The binder covered a largely helical surface of an AcrR family transcriptional regulator from Actinomycetes, where nonpolar side chains lay among polar and charged ones beside a proline-containing loop.

Target sequence: MSPRRYDSQVRDAAARETRHRVLEAARASFLAEGYSRTTVKAIAAAAGVSEQTVYSRIGGKAAILKAVYDTALAGDDAPIPQAERPATTRLQHAGDARTLLAEYAELATDINARLRPLLELVHGARAVEPDLDELARTGARERRFGTTMMAKHFVGAGFARPGLDEQSVLDLVWVLNSPEVYLLQVRENGLTDEQYRNWLTQTLLDSLTDRRGTGSAG

Starting minibinder, 87 residues: MIEELADKLREILDIDDEDEAKARFKELIDEILELLDNAEDKEKFVSSLKSLFRDVMSDNGVLTPKSDNFYSEFHFSVASFFRKKRR

This is the structural model for those sequences.
């Protein structure tokens, strides 16, 4: 690769540092002041950068909100694909339905738990804040795409009980892993994240496998 | 070639219409699997393509949920391909 590619790696590291500071400042402000009261000017000041730097590196307030959400979903802003992270690797190597569904429930719970403060913000005000409604809609679409991959793997590995196809698995899992169901369980029913994880594991097992946890015993 | 597949991924990532992007990505996956079936060194083909896709998907060192989902579909499709060939 050309010298410009090598120099690009150095610039990418500096851009990640600036992005990190902006996203930390933005997250703190969104959670402390709410979405409507947070301004790009205030974010930039808290991050120690100009407004122009924020706009050029990330975008406006809605783009900043999306980036904060994405960072929380991933657990960091490192450029490591989820498919290559240990949690996903354990899913791919699961030898049976019970193991796969337990690992999946752990992953889904970890994601929802990391997102929880933002989920409460978004779902609490999406009816009156168009940018929050758009984030919720975008997040739901992205979650459905990711859930499709789990459903394909689960069915393709032969773990589903007879009569279930990919669409049926997808539709069920997408509902159960949703922020709405998570918040019902942890806020309204008072479950801890551990209790939600156990409930999700058992519910997926009961719905997607036979009583012995075998998917292909038909 | 692998570079041509990475260029197609770049084009797909620039598509604003999510349904169009998904359809184009499904086509790319089908093409990848066909090339993989014909490759002499399948592990080297996959390793090289993963490296290039990671580079394409890292916008200023950031991997978004959109690109992460596409990478996951690629990754699992390859795994499914190898699982079927073993049977």
């Amino acid at each position: 690769m050309s010298p410009r590619r090598y120099d690009s790696q150095v610039r990418d590291a500096a851009a990640r540092e600036t992005r990190h500071r902006v996203l930390e400042a933005a997250r703190a402000s969104f959670l402390a002041e709410g979405y409507s009261r947070t301004t790009v000017k205030a974010i930039a000041a808290a991050a120690g950068v100009s407004e122009q730097t924020v706009y050029s590196r990330i975008g406006g307030k809605a783009a900043i909100l999306k980036a904060v959400y994405d960072t929380a979903l991933a657990g960091d802003d490192a450029p490591i694909p989820q498919a290559e992270r240990p949690a996903t690797t354990r899913l791919q190597h699961a030898g049976d339905a019970r193991t796969l569904l337990a690992e999946y429930a752990e992953l889904a719970t970890d994601i929802n738990a990391r997102l929880r403060p933002l989920l409460e913000l978004v779902h609490g005000a999406r009816a009156v804040e168009p940018d929050l409604d758009e984030l919720a809609r975008t997040g739901a679409r992205e979650r459905r795409f990711g859930t499709t991959m789990m459903a394909k793997h689960f069915v393709g590995a032969g773990f589903a009980r007879p009569g279930l196809d990919e669409q049926s698995v997808l539709d069920l899992v997408w509902v159960l892993n949703s922020p709405e169901v998570y918040l019902l369980q942890v806020r309204e029913n008072g479950l801890t994240d551990e209790q939600y994880r156990n409930w999700l594991t058992q519910t997926l097992l009961d719905s997607l496998t036979d009583r012995r946890g075998t998917g292909s015993a038909g | 070639m692998i570079e041509e597949l990475a260029d197609k991924l770049r084009e797909i990532l620039d598509i604003d219409d999510e349904d169009e992007a998904k359809a184009r990505f499904k086509e790319l996956i089908d093409e990848i699997l066909e090339l993989l079936d014909n490759a002499e060194d399948k592990e080297k083909f996959v390793s090289s393509l993963k490296s290039l896709f990671r580079d394409v998907m890292s916008d200023n060192g950031v991997l978004t949920p959109k690109s992460d989902n596409f990478y996951s579909e690629f990754h699992f499709s390859v795994a499914s391909f190898f699982r079927k060939k073993r049977r």

All structures and binding effects described here came from computation, not experiment. Each mutant was made from the template, meaning the best design up to that point.

## Mutant 1

Changing binder proline 65 to threonine and asparagine 69 to glutamine improved predicted binding, and both changes were kept. The starting design had no reliable placement on the target. Now Thr65 and Gln69, both in helix 4, rested against target Glu142 and Phe145, respectively. Neither change was tested alone.

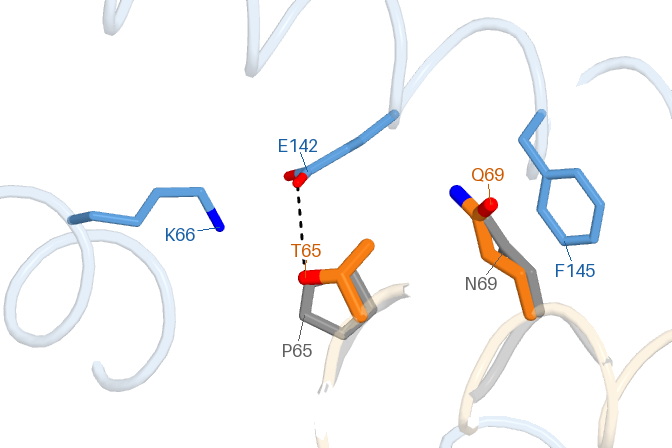
Proline 65 to threonine and asparagine 69 to glutamine, with the old binder overlaid on the new pose: old side chains gray, new ones orange, and target Lys66, Glu142 and Phe145 blue. Throughout, dashed lines are the polar contacts of just the one model drawn; the description keeps to bonds found in a majority of the models.

## Mutant 2

Phenylalanine 76 to tryptophan, in binder helix 4, was predicted to be tolerated but was not kept. The larger ring retained target Met149 and His153, left Lys152, and reached Leu91 and Gln92. Binder Tyr71 and Ser72 lost contacts, perhaps offsetting the gains.

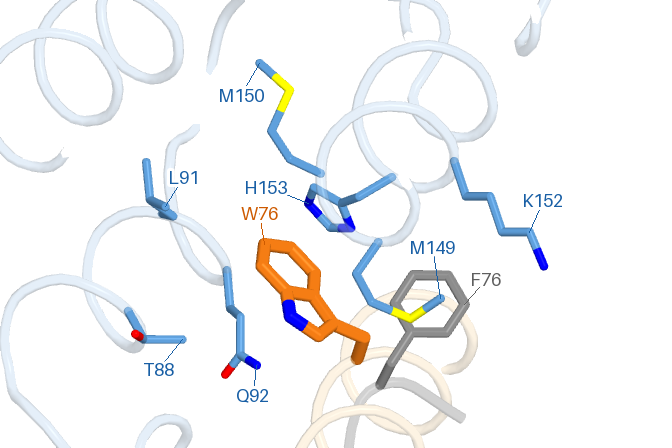
Phenylalanine 76 to tryptophan, near target Leu91, Gln92, Met149 and His153.

## Mutant 3

With binder serine 72 changed to arginine and glutamate 73 to lysine, predicted binding was much weaker. The original helix 4 residues had met target Phe145 and grazed Met149, respectively, whereas the mutant could not be placed reliably. Long, positive side chains may have suited this nonpolar patch poorly.

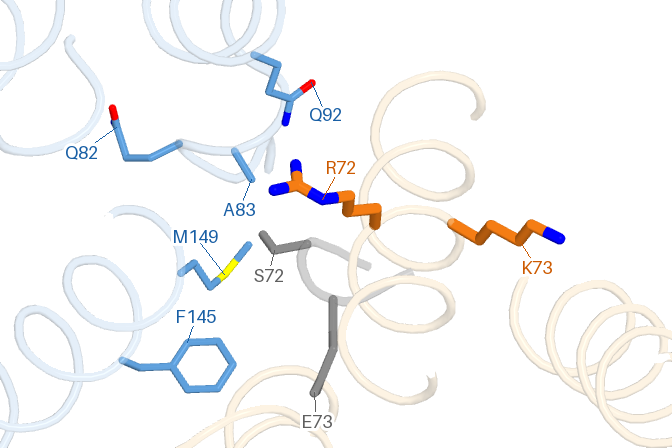
Serine 72 to arginine and glutamate 73 to lysine, near target Gln82, Phe145 and Met149.

## Mutant 4

Arginine 83 to lysine, in binder helix 4, reduced predicted binding. Arginine had only brushed target His153, Gly156 and Ala157, yet with lysine the binding arrangement became uncertain. Positive charge alone was apparently insufficient here.

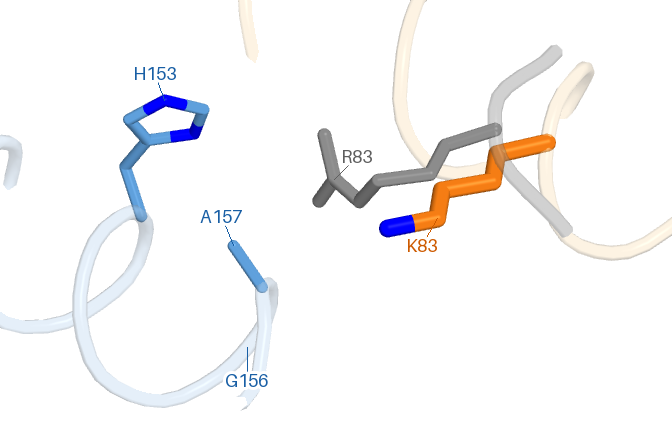
Arginine 83 to lysine, near target His153, Gly156 and Ala157.

## Mutant 5

Combining phenylalanine 76 to tryptophan with arginine 83 to tyrosine was predicted to be advantageous, and this binder became the template. In a shifted pose, Trp76 lay against target Leu91, Gln92, Met149, Met150 and His153. Tyr83 replaced arginine's glancing contacts by meeting target Gly95, Ala157 and Phe159, with a hydrogen bond to the Gly95 backbone. Binder Ser80 also gained a hydrogen bond to target His153.

Since tryptophan alone had made little difference, the gain pointed to tyrosine, at least alongside Trp76. Its ring plausibly fitted this nonpolar site better.

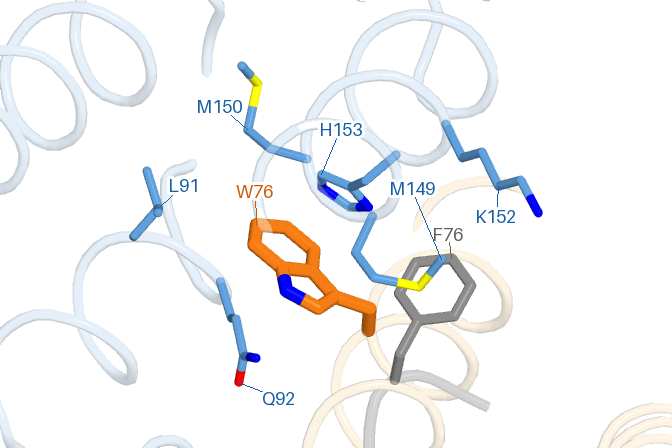
Phenylalanine 76 to tryptophan, near target Leu91, Gln92, Met149, Met150 and His153.

## Mutant 6

Predicted binding was essentially unchanged by binder glutamate 73 to glutamine, so the template stood. Both similarly sized side chains leaned on target Met149, suggesting that the negative charge mattered little.

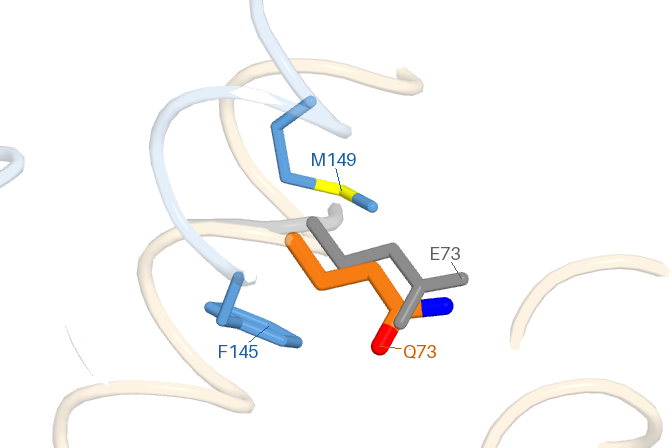
Glutamate 73 to glutamine, near target Phe145 and Met149.

## Mutant 7

Glutamine 69 to arginine with serine 80 to lysine, in binder helix 4, was predicted to be severely damaging. Gln69 had touched target Phe145, and Ser80 had hydrogen-bonded to target His153. No dependable pose remained. Added bulk or charge at either position could have been responsible.

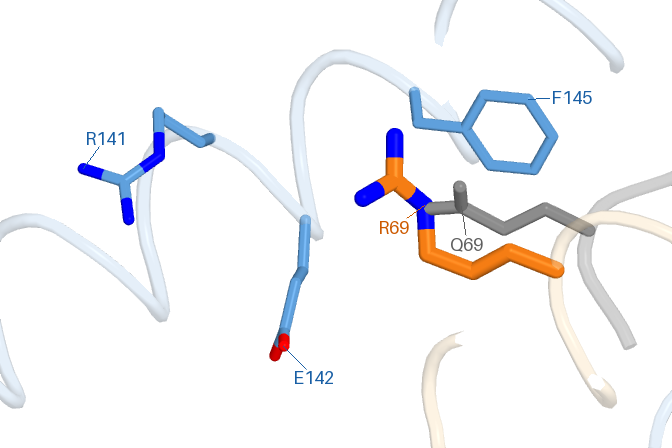
Glutamine 69 to arginine, near target Arg141, Glu142 and Phe145.

## Mutant 8

Binder glutamate 73 to alanine gave stronger predicted binding and was carried forward. Alanine kept the contact with target Met149 and added Phe145. Binder Lys22 also reached that ring, while binder Gln69 hydrogen-bonded to the backbone of target Glu142. Because glutamine had not helped, a small nonpolar side chain probably mattered more than charge removal, allowing a closer fit.

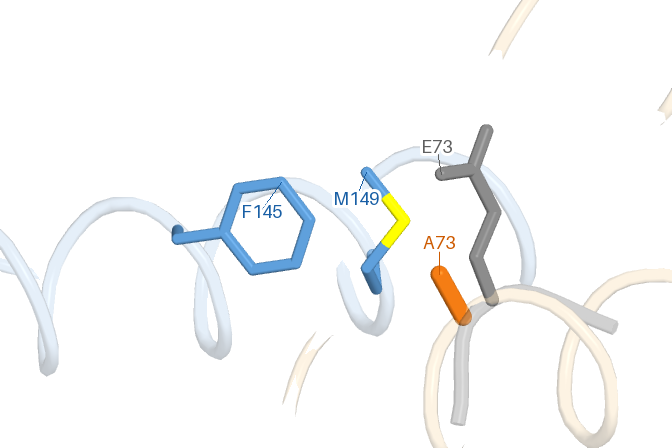
Glutamate 73 to alanine, near target Phe145 and Met149.

## Mutant 9

Changing binder leucine 63 to isoleucine and tryptophan 76 to tyrosine greatly reduced predicted binding. Loop residue 63 kept target Pro81 and added Pro79 and Ile80, while Tyr76 touched the same residues as tryptophan had. Binder Tyr83 lost its packing against target Gly95. These modest differences did not explain so large a decline or identify which change caused it.

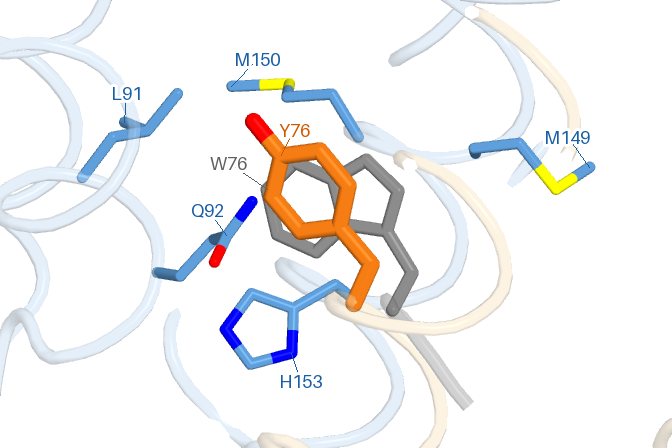
Tryptophan 76 to tyrosine, near target Leu91, Gln92, Met149, Met150 and His153.

## Mutant 10

Aspartate 7 to asparagine, in binder helix 1, left predicted binding about the same and was not adopted. Neither residue made lasting contact with the target. A salt bridge appeared between binder Glu18 and target Arg141, without evident benefit.

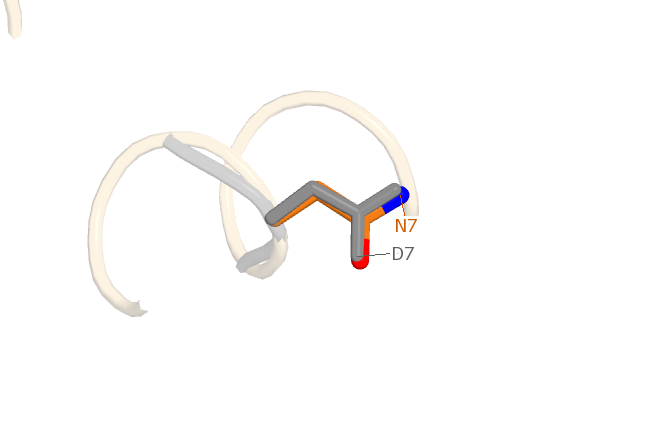
Aspartate 7 to asparagine, with no target residue near enough to draw.

## Mutant 11

After phenylalanine 70 was changed to leucine in binder helix 4, predicted binding was weaker. Phenylalanine had lain against target Phe145, but leucine made no consistent target contact. The smaller side chain may have lacked the ring's reach.

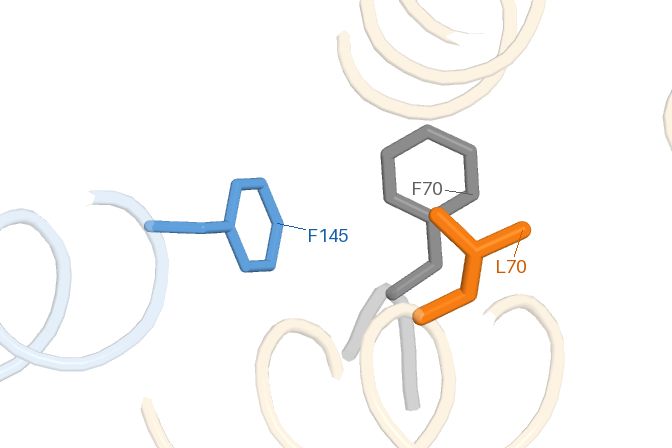
Phenylalanine 70 to leucine, with target Phe145.

## Mutant 12

Histidine 75 to serine, in binder helix 4, was predicted to be tolerated, leaving the template as it was. Contact with target Ala83 gave way to a hydrogen bond with target Gln92. That bond may have balanced the losses, which included contacts made by binder Lys22 and Gln69.

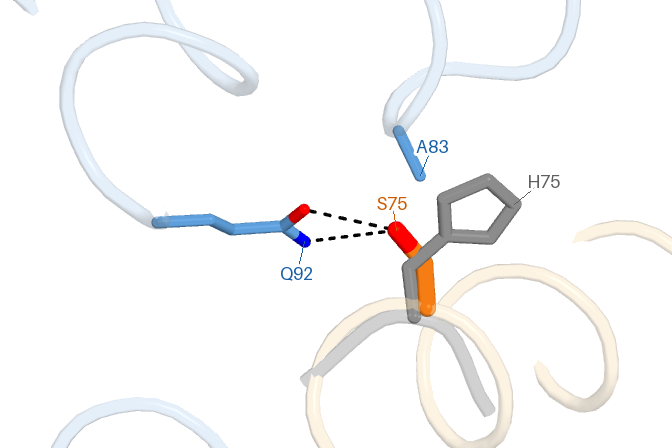
Histidine 75 to serine, near target Ala83 and Gln92.

## Mutant 13

Together, tyrosine 71 to phenylalanine and lysine 84 to arginine, in binder helix 4, reduced predicted binding. Tyr71 had covered target Pro81, Ala83 and Glu84 and hydrogen-bonded to that glutamate. Phenylalanine, lacking the hydroxyl, retained only Pro81. Binder Arg84 merely skimmed target Gly156, where lysine had rested. The missing hydroxyl was a plausible cause, although binder His75 picked up a hydrogen bond to target Glu84 and neither change was isolated.

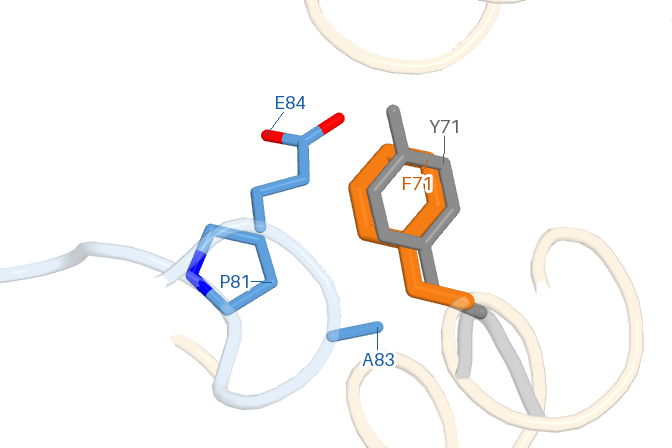
Tyrosine 71 to phenylalanine, near target Pro81, Ala83 and Glu84.

## Mutant 14

Lysine 22 to histidine, in binder helix 2, improved predicted binding and entered the template. Both residues contacted target Phe145, but a flat ring may have matched it better than a flexible, charged chain. Binder Glu18 gained a salt bridge to target Arg141, while binder Gln69 and Phe70 lost their contacts with target Glu142 and Phe145, respectively.

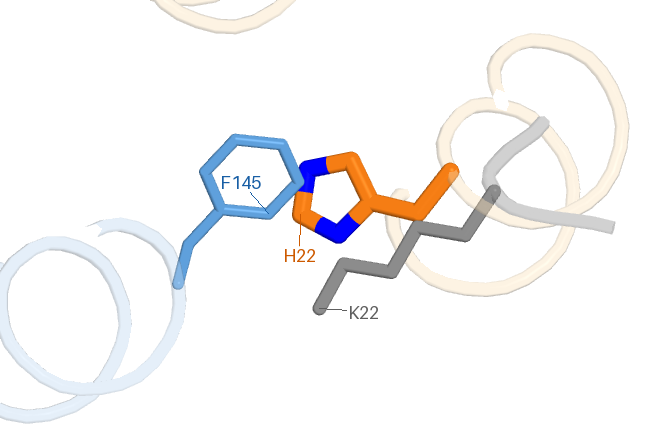
Lysine 22 to histidine, beside target Phe145.

## Mutant 15

Binder serine 58 to threonine with serine 80 to threonine left predicted binding effectively unchanged, and neither was kept. Position 58, in helix 3, still had no persistent target partner. Thr80 preserved the hydrogen bond to target His153 and added contact with Gly156, while binder Arg54 and Ala79 lost contacts.

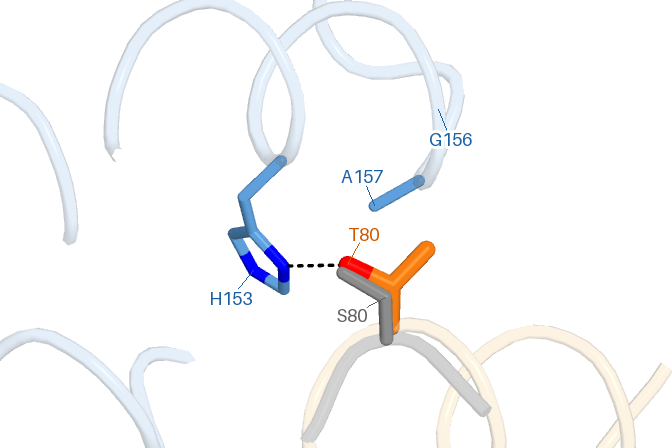
Serine 80 to threonine, near target His153, Gly156 and Ala157.

## Mutant 16

Binder tryptophan 76 to serine was predicted to be highly damaging. The ring had spanned target Leu91, Gln92, Met149, Met150 and His153, and without it no convincing complex emerged. Serine was probably too small and polar to fill that site.

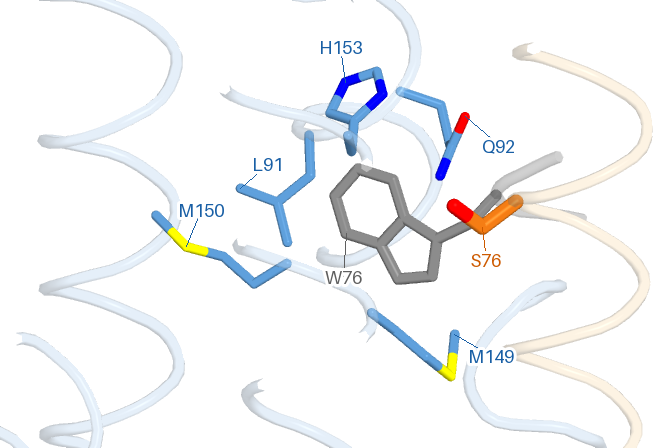
Tryptophan 76 to serine, near target Leu91, Gln92, Met149, Met150 and His153.

## The resulting design

Mutant 14 was the best design, with a confidently modelled interface and far stronger predicted binding than the start. Its retained changes gave it His22, Thr65, Gln69, Ala73, Trp76 and Tyr83.

Final sequence: MIEELADKLREILDIDDEDEAHARFKELIDEILELLDNAEDKEKFVSSLKSLFRDVMSDNGVLTTKSDQFYSAFHWSVASFFYKKRR

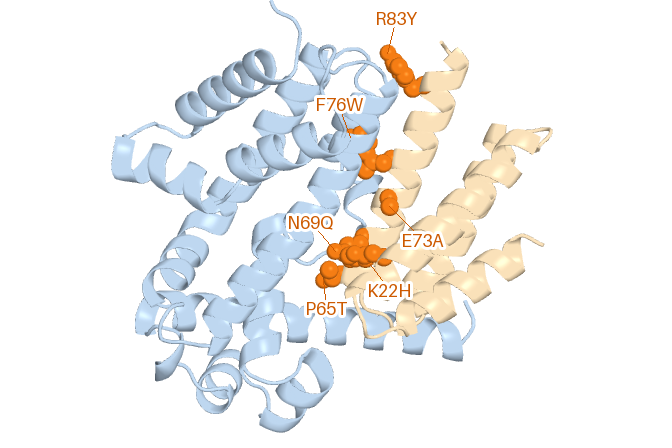
The final complex, with the target pale blue, the binder pale orange and side chains differing from the start as orange spheres.

## What the predictions favored

The predictions favored an interface carried mainly by binder helix 4. Position 76 suited a large hydrophobic ring against target Met149 and His153, with phenylalanine and tryptophan comparable when directly compared. Alongside Trp76, position 83 suited tyrosine against target Ala157 and Phe159. Around target Phe145, the preferred binder residues were a small alanine at 73, histidine at 22 and phenylalanine at 70, although the last no longer touched it in the final model. Binder Thr65 and Gln69 were favored as a pair.

Polar contacts completed the surface. Serine or threonine at binder position 80 hydrogen-bonded to target His153, and binder Tyr71 to target Glu84. Binder Glu18 and Arg54 formed salt bridges with target Arg141 and Glu84, though neither was varied.

In the binder, the predictions argued against serine at 76, lysine at 83 and leucine at 70. They also disfavored several changes tested only in pairs: isoleucine at 63 with tyrosine at 76, phenylalanine at 71 with arginine at 84, and long, positive side chains at 72 and 73 or at 69 and 80.